The nanobody covers a surface of the Vibrio ribosome-associated translation inhibitor RaiA where a β-sheet meets a helix. The strands offer a small hydrophobic patch among polar side chains, and the helix presents positively charged lysine and arginine residues.

Target sequence: MKVNMTGKNIELTSAIRAHIESKFKKLEKWQVDIISCQATISEEPNKQKKIEAVISVPKGQLIASASQEDLYAAINEVEQKLERQLNKLRHKPSARRAEKPELEPVE

Starting nanobody: EVQLVESGGGLVQPGGSLRLSCAASGFSISTYVLAWFRQAPGKEREFVAESFRHFEPRYGASVVGRFTMSRDDSKNTVYLQMNSLRAEDTAVYYCAARSVDDDDGEYSYWGQGTLVTVSS

Computed backbone of the complex, before any changes:
């Protein structure tokens, strides 16, 4: 799986890129067509490493963010959040797929 | 208190343009996913657009190329520019928001809606 990555205040070494791609490849087990995958990796002032990811699939976008002192831990956390969103998207019934009732308006 | 307030709806002729605004209060939009949805009479609610930070907005297939979503973090407001309007764009338009800290990807905050009518 190709991940389009951008680094801010951090050097994206080949080891970091390979780790992100390896972790995000796990999303393929959900048997969902991934149209595109974008990530921004940054170092923040408090020694935190942040990763923000947007994954496009036919039925929507999966958007998650995480920040930890250990970049690899942050990558793992984002991947887990994306898996939860994928699992929820895949388990929506056909009737709910045609409506957006899970987006419960306050009307 | 978290609030989303839509404005800018009204009556417009086919082929016309309209810009909707959604003012947020009680949270900063800079770290939230913001979206537009619409619901026409007798139809299910439909996704229109969503935006997150510097990433390109995503659009529903029925509006791509005609609608443009934008955000102004300094005013805590998002916009929907609607061009080349058609009768089928007639609907109540809703602004919605979710935090990326929320693991489930569901929109938690919704506005009350603004009516757009496209009619000759």
């Amino acid at each position: 799986m190709k991940v389009n990555m951008t680094g801010k205040n951090i050097e994206l070494t080949s080891a970091i890129r390979a780790h992100i791609e390896s972790k995000f490849k796990k999303l393929e087990k959900w048997q969902v067509d991934i149209i595109s995958c974008q990530a921004t990796i940054s170092e923040e002032p408090n020694k935190q490493k942040k990763i923000e990811a947007v994954i496009s699939v036919p039925k929507g976008q999966l958007i998650a963010s995480a920040s930890q002192e250990d970049l690899y831990a942050a990558i793992n956390e984002v991947e887990q959040k994306l898996e939860r969103q994928l699992n929820k998207l895949r388990h929506k019934p056909s009737a709910r797929r045609a409506e957006k009732p899970e987006l419960e308006p306050v009307e | 208190e978290v609030q989303l307030v839509e404005s800018g709806g009204g009556l417009v002729q086919p082929g016309g343009s309209l810009r909707l605004s959604c003012a947020a209060s009680g949270f900063s939009i800079s770290t939230y996913v913001l979206a537009w949805f619409r619901q026409a009479p007798g139809k299910e609610r439909e996704f229109v657009a969503e935006s997150f930070r510097h990433f390109e907005p995503r659009y529903g297939a029925s509006v791509v190329g005609r609608f443009t979503m934008s955000r102004d973090d300094s005013k805590n407001t998002v916009y929907l520019q609607m061009n080349s309007l058609r009768a089928e764009d007639t609907a109540v338009y809703y602004c919605a928001a979710r935090s990326v800290d929320d693991d489930d990807g569901e929109y938690s905050y919704w506005g009350q809606g603004t009516l757009v009518t496209v009619s000759s």

Residues are numbered sequentially along each chain, not by an antibody scheme. At the start, the binder's CDR2 loop lies across the sheet around target E52, V54 and I63, while acidic residues in CDR3 face target R84 and K88 on the helix. Every structure and every change in binding described here is computed rather than measured.

## Round 1: F52Y

Binder F52, in CDR2, rests against target I63. Changing it to tyrosine is predicted to leave the stability of the complex about the same, and the starting sequence remains the working design. The ring still meets I63 and its hydroxyl hydrogen-bonds to target E52, a bond that may only repay the cost of taking both groups out of water.

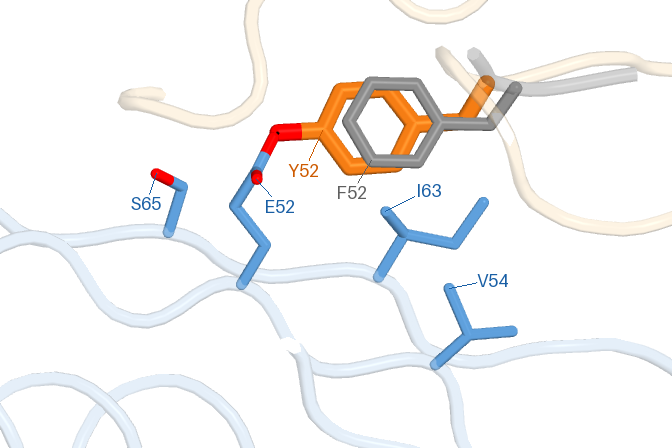
F52Y, with the old side chain gray, the new one orange, and target E52, V54, I63 and S65 blue. Here and below, any dashes link polar atoms that lie close in one sampled model; some don't hold up in repeat predictions, and the text doesn't count them.

## Round 2: E56Q

Binder E56, in CDR2, only grazes target Q61. Glutamine makes no appreciable difference to predicted stability and is not kept. The binder shifts and its E50 gains a hydrogen bond to the backbone of Q61, but position 56 stays at the margin, where its charge probably matters little.

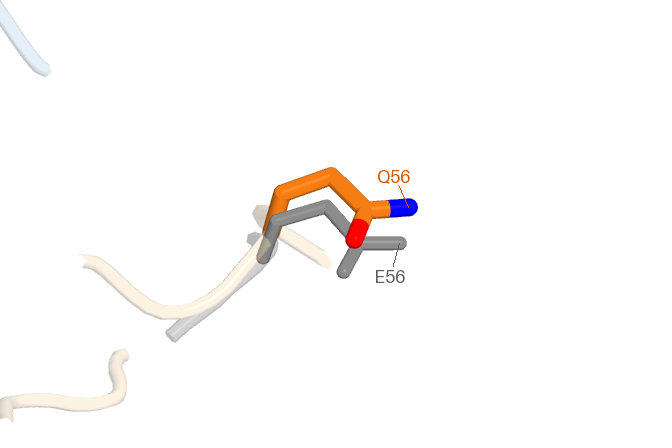
E56Q, with no target residue near enough to be drawn.

## Round 3: V100T

Binder V100, in CDR3, lies against target S65. Threonine is predicted to stabilize the complex and enters the working design. It contacts target A64 and hydrogen-bonds to S65, while its backbone bonds to target K81. Threonine has valine's branched shape with a hydroxyl in place of a methyl, which plausibly suits this partly polar stretch of strand.

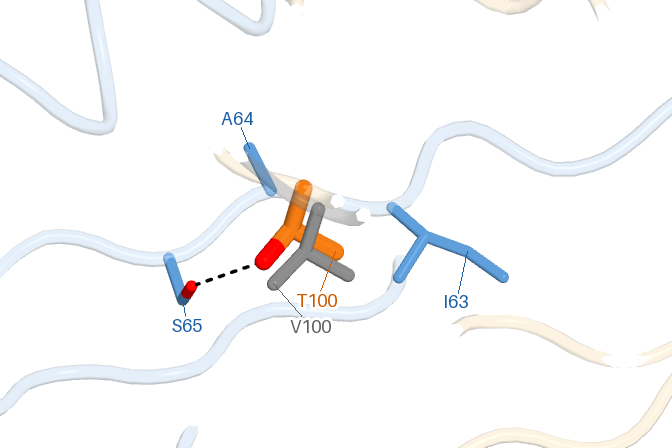
V100T beside target I63, A64 and S65.

## Round 4: T100D

The same threonine, touching target A64, S65 and K81, now becomes aspartate. The change is predicted to destabilize the complex greatly, so T100 stays. No reliable bound arrangement emerges from which to read new contacts. A full negative charge may be too costly to shield from water here, particularly with target E52 nearby.

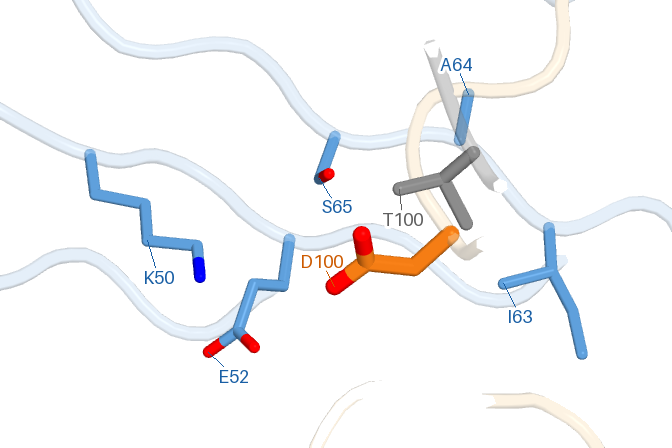
T100D with target K50, E52, I63, A64 and S65.

## Round 5: F52A

In the working design, the ring of binder F52 lies against target E52 and I63. Cutting it back to alanine is predicted to destabilize the complex severely, and F52 is retained. The variant cannot be placed on the target with confidence. Since tyrosine is tolerated and alanine is not, the likely requirement is a large ring covering I63.

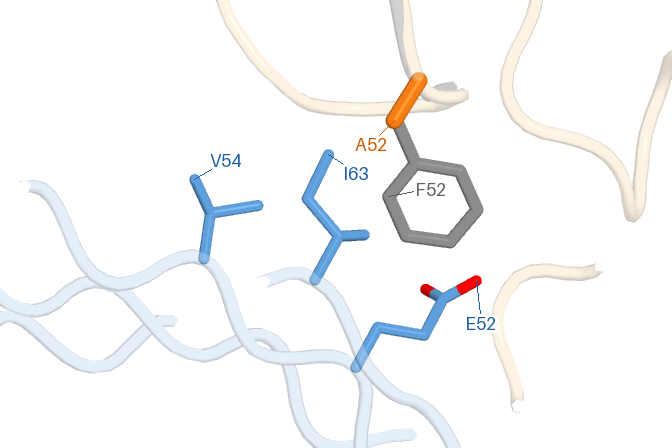
F52A laid onto the earlier design's pose, with target E52, V54 and I63.

## Round 6: G105R

Binder G105, in CDR3, makes only glancing contact with target Q85. Arginine here is predicted to stabilize the complex and is carried forward. It reaches target L62, Q85 and R97, despite sharing a positive charge with the last. Elsewhere, binder D101 gains a salt bridge to target K81 and binder D103 settles against target K88, while binder T100 loses its hydrogen bond to target S65. Filling empty space and engaging the helix more closely seem to outweigh the costs.

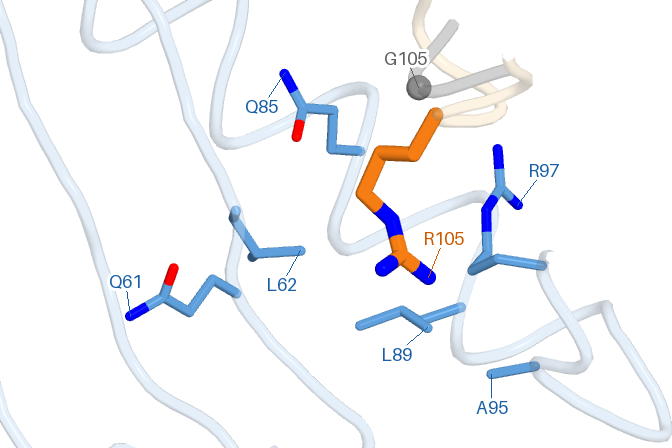
G105R among target Q61, L62, Q85, L89, A95 and R97.

## Round 7: D101N

Binder D101, now paired with target K81, becomes asparagine, which is similar in size but neutral. This is predicted to destabilize the complex, and aspartate stays. A hydrogen bond to K81 replaces the salt bridge, and binder T100 regains its bond to target S65. These apparently do not make up for the lost attraction between charges.

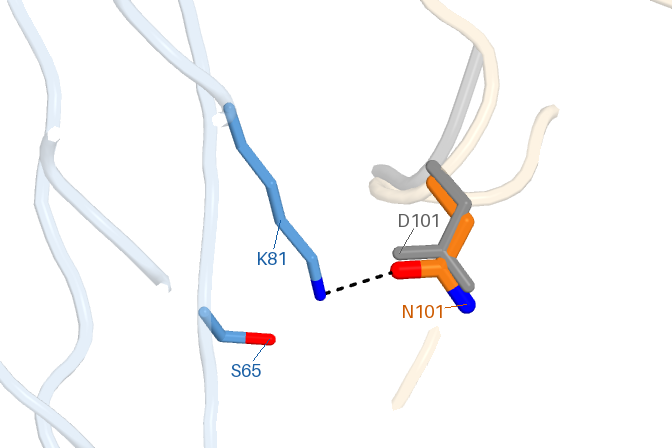
D101N with target S65 and K81.

## Round 8: R53N

Binder R53, in CDR2, lies against target E52 in a salt bridge and is also close to target K50. With asparagine, predicted stability is essentially unchanged, so the working design keeps arginine. The shorter side chain hydrogen-bonds to E52. Losing the salt bridge may be balanced by relief of the repulsion from K50.

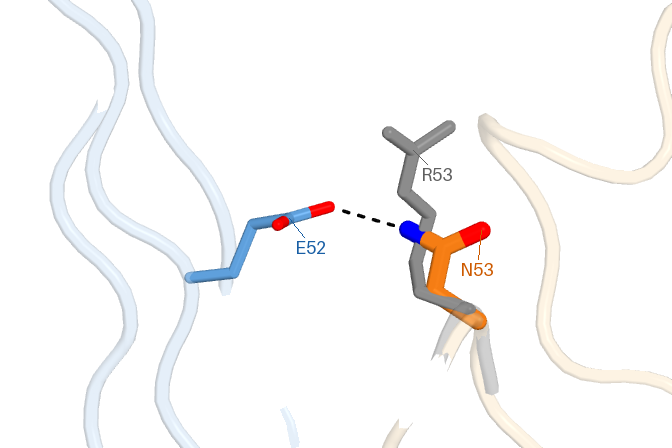
R53N beside target E52.

## Round 9: T100V

Binder T100, which at this stage rests on target A64, returns to valine. The reversal is predicted to destabilize the complex and is dropped. The binder shifts, valine touches target I63, A64 and S65, and binder R105 hydrogen-bonds to the backbone of target Q61. These added contacts do not explain the loss. Threonine is preferred even without its bond to S65, so that bond is unlikely to be its whole advantage.

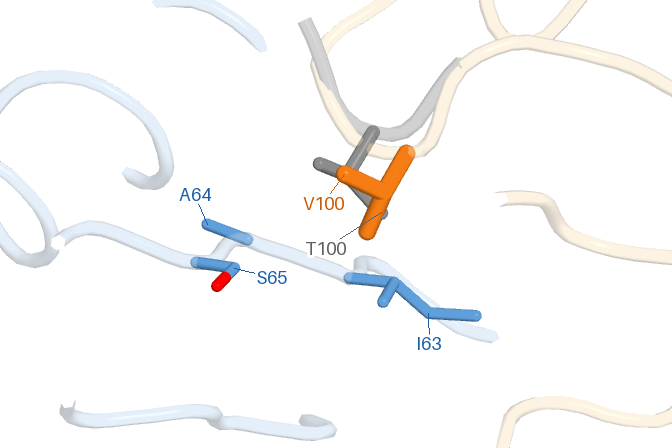
T100V with target I63, A64 and S65.

## Round 10: F55L

Binder F55, in CDR2, spreads over target Q38, E52 and V54. Leucine is predicted to destabilize the complex strongly, and phenylalanine remains. The variant has no well-defined position on the target. Hydrophobicity alone seems insufficient: a broad, flat ring probably covers this part of the sheet in a way that a branched chain cannot.

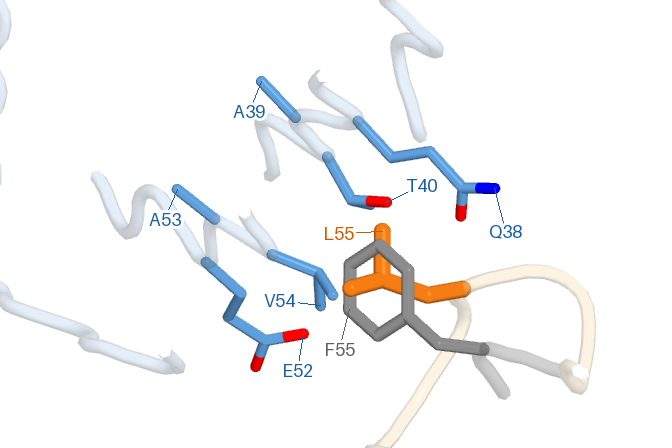
F55L with target Q38, A39, T40, E52, A53 and V54.

## Round 11: D104Y

Binder D104, in CDR3, sits against target K88 and forms a salt bridge with it. Tyrosine is predicted to destabilize the complex by a wide margin and is not adopted. The ring contacts target L89 instead, and the binder moves. Its D103 no longer packs against target R84, its R105 leaves target L62 and Q85, and its E106 approaches the like-charged target E99. The aspartate may therefore hold the surrounding loop in place.

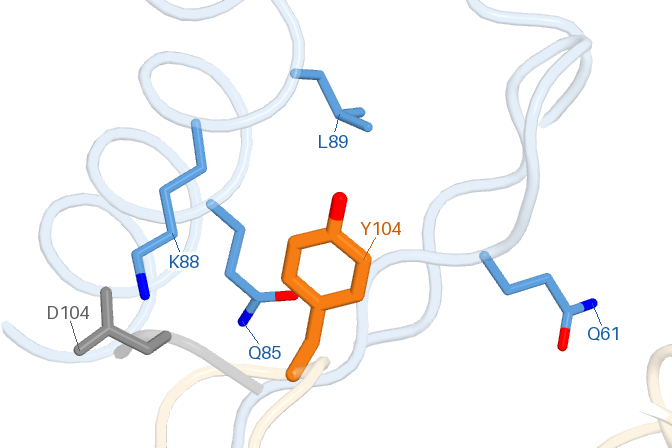
D104Y, with the old binder laid onto the new pose, near target Q61, Q85, K88 and L89.

## Round 12: E50D, F55S and R98I

Binder E50 in CDR2 brushes target Q61, binder F55 covers target Q38, E52 and V54, and binder R98 in CDR3 lightly touches target Q61 and I63. Together, their replacements are predicted to destabilize the complex greatly, and none is kept. The new contacts are too uncertain to describe. Loss of the F55 ring is a plausible cause, given round 10, but the other changes may contribute.

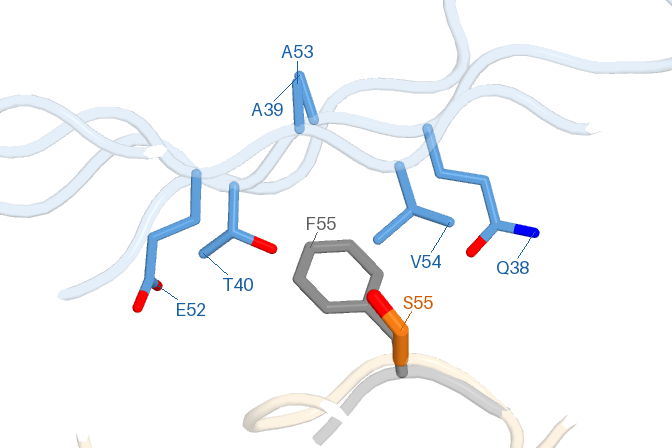
F55S laid onto the earlier design's pose, with target Q38, A39, T40, E52, A53 and V54.

## Round 13: R53N, R58I and S108P

In CDR2, binder R53 pairs with target E52, and binder R58 lies along target G60 and Q61. Binder S108, in CDR3, has no persistent contact with the target. The combined changes are predicted to stabilize the complex, and all three join the working design.

Binder N53 hydrogen-bonds to E52, I58 covers the same residues as the arginine it replaces, and P108 still lacks a steady partner. Binder E50 gains a hydrogen bond to Q61, and binder T100 gains contact with target S65. Isoleucine may supply packing without a positive charge, and proline may stiffen the loop. R53N alone is neutral, but that does not reveal which change or combination brings the gain.

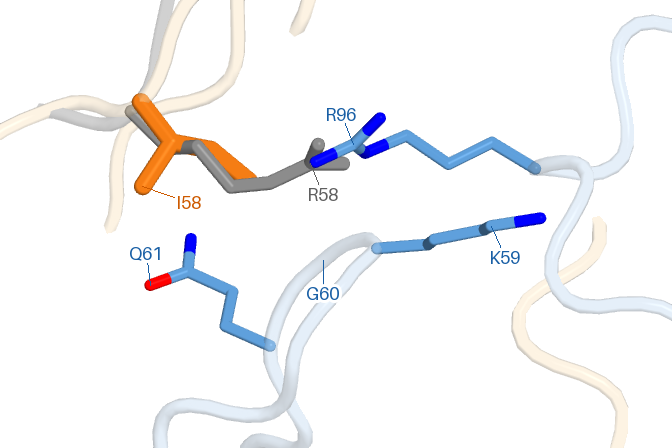
R58I with target K59, G60, Q61 and R96.

## Round 14: H54K, F55M and I58W

These changes all fall in CDR2. Binder H54 touches and hydrogen-bonds to target T40, binder F55 covers target Q38, E52 and V54, and binder I58 meets target G60 and Q61. The set is predicted to destabilize the complex severely and is discarded. No dependable binding geometry results. Removal of the F55 ring is again suspect, although its effect cannot be separated from the lost histidine or the bulky tryptophan.

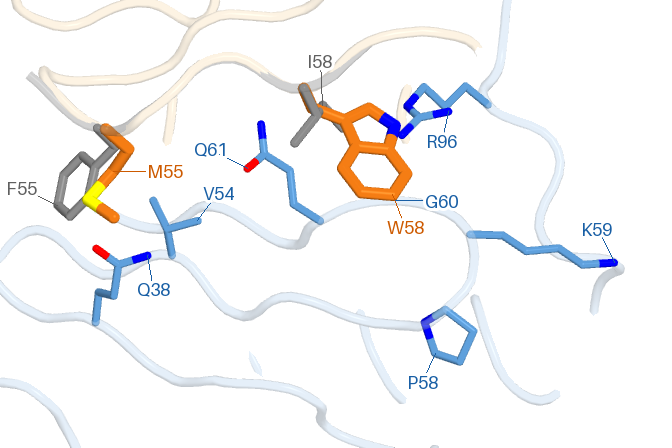
F55M and I58W laid onto the earlier design's pose, with target Q38, V54, P58, K59, G60, Q61 and R96.

## Round 15: V33P, F52D and R105K

Binder V33, in CDR1, touches target I63, binder F52 touches target E52 and I63, and binder R105 lies on target L62 and Q85. Changing all three is predicted to destabilize the complex greatly, so the working design stands. The binder's placement becomes uncertain. Aspartate would remove a ring and put a negative charge beside E52, while proline could distort the backbone, but no single change can be blamed.

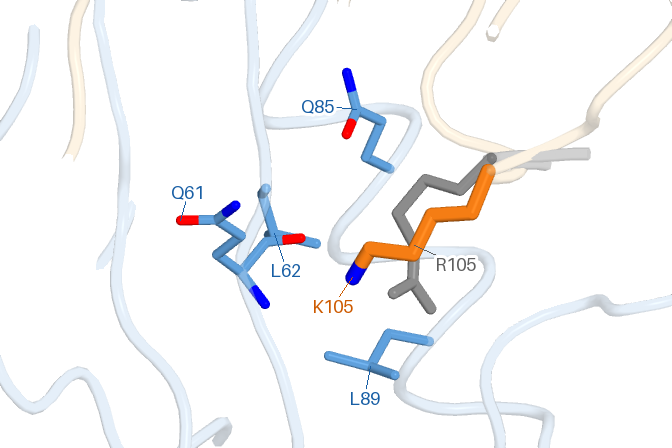
R105K laid onto the earlier design's pose, with target Q61, L62, Q85 and L89.

## Round 16: E50Y, D102S and D104N

Binder E50 hydrogen-bonds to target Q61, binder D102 in CDR3 skims target Q85, and binder D104 pairs with target K88. This combination is predicted to destabilize the complex strongly and is set aside. Without a trustworthy bound structure, the cause is open. Each change removes a negative charge, which may weaken attraction to the basic helix, and tyrosine may also crowd the interface.

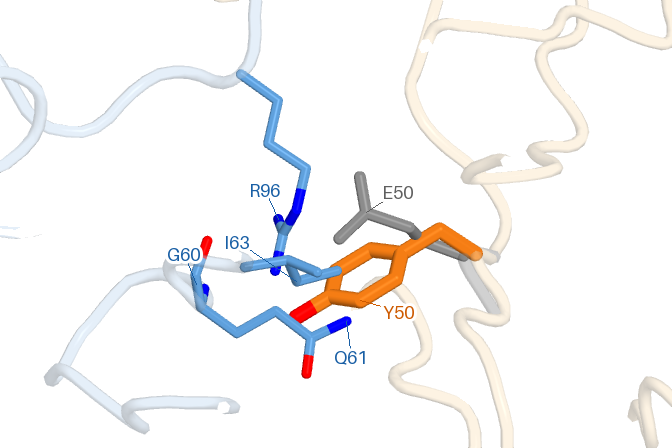
E50Y laid onto the earlier design's pose, with target G60, Q61, I63 and R96.

## Round 17: N53R, I58Y and T100V

Binder N53 bonds to target E52, binder I58 rests on target G60 and Q61, and binder T100 rests on target A64 and S65. The changes are predicted to destabilize the complex and are not retained. Arginine restores both the salt bridge to E52 and the approach to target K50. Tyrosine keeps isoleucine's contacts and bonds to the G60 backbone, while valine adds contact with target I63. Valine is a likely contributor, given rounds 3 and 9, though it is not isolated here.

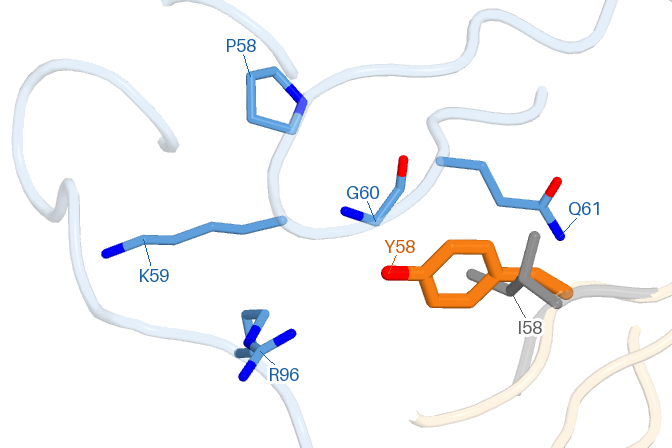
I58Y with target P58, K59, G60, Q61 and R96.

## Round 18: Y107R

Binder Y107, in CDR3, makes no lasting contact with the target. Arginine is predicted to destabilize the complex greatly, and tyrosine stays. The variant finds no convincing position on the target, and direct contacts offer no explanation. The ring may support the shape of CDR3, or the new charge may repel target R97.

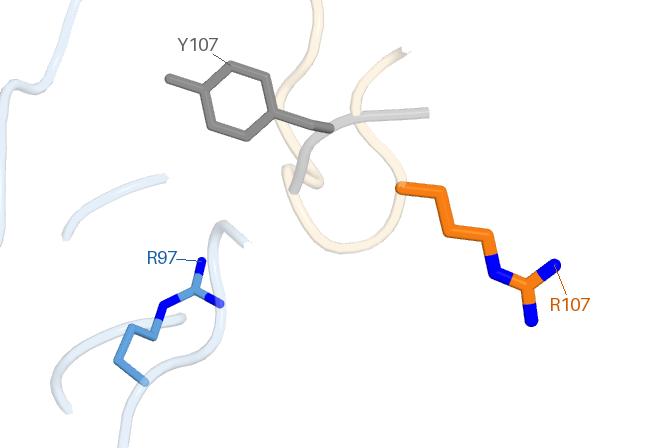
Y107R with target R97.

## What the target asks of a binder

The best design overall is the one from round 13, carrying R53N, R58I, V100T, G105R and S108P. Its complex is predicted to be far more stable than that of the starting nanobody.

Final sequence: EVQLVESGGGLVQPGGSLRLSCAASGFSISTYVLAWFRQAPGKEREFVAESFNHFEPIYGASVVGRFTMSRDDSKNTVYLQMNSLRAEDTAVYYCAARSTDDDDREYPYWGQGTLVTVSS

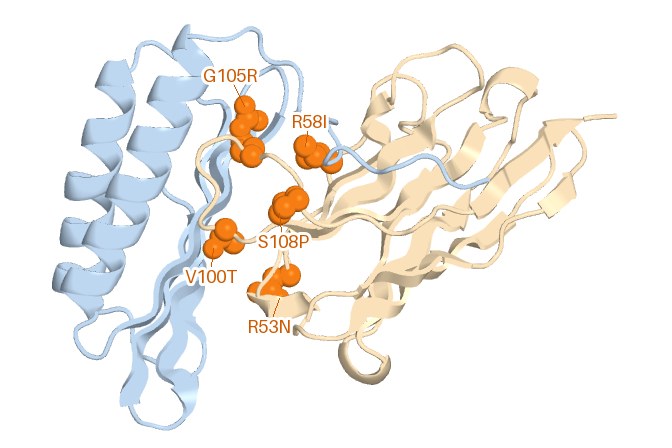
The whole final complex, with the target pale blue, the binder pale orange, and side chains that differ from the start as orange spheres.

On the sheet, the predictions favor aromatic rings at binder positions 52 and 55, over target I63 and V54 respectively. Position 52 accepts phenylalanine or tyrosine, while at 55 even leucine is a poor substitute. Beside target A64 and S65, binder position 100 favors small, neutral, polar threonine over valine and especially aspartate. Binder position 53 can meet target E52 with either arginine or asparagine, and binder I58 and P108 are supported only as part of a combination.

Along the helix, the predictions favor aspartates at binder positions 101 and 104, opposite target K81 and K88. Binder D103 pairs similarly with target R84, although it is never varied. Arginine is favored over glycine at binder position 105, where it reaches target L62 and Q85.

The changes to avoid, according to the predictions, are removing either ring from the sheet, giving up the aspartates that face the helix lysines, and replacing binder Y107 with arginine, even though that position has no steady contact with the target.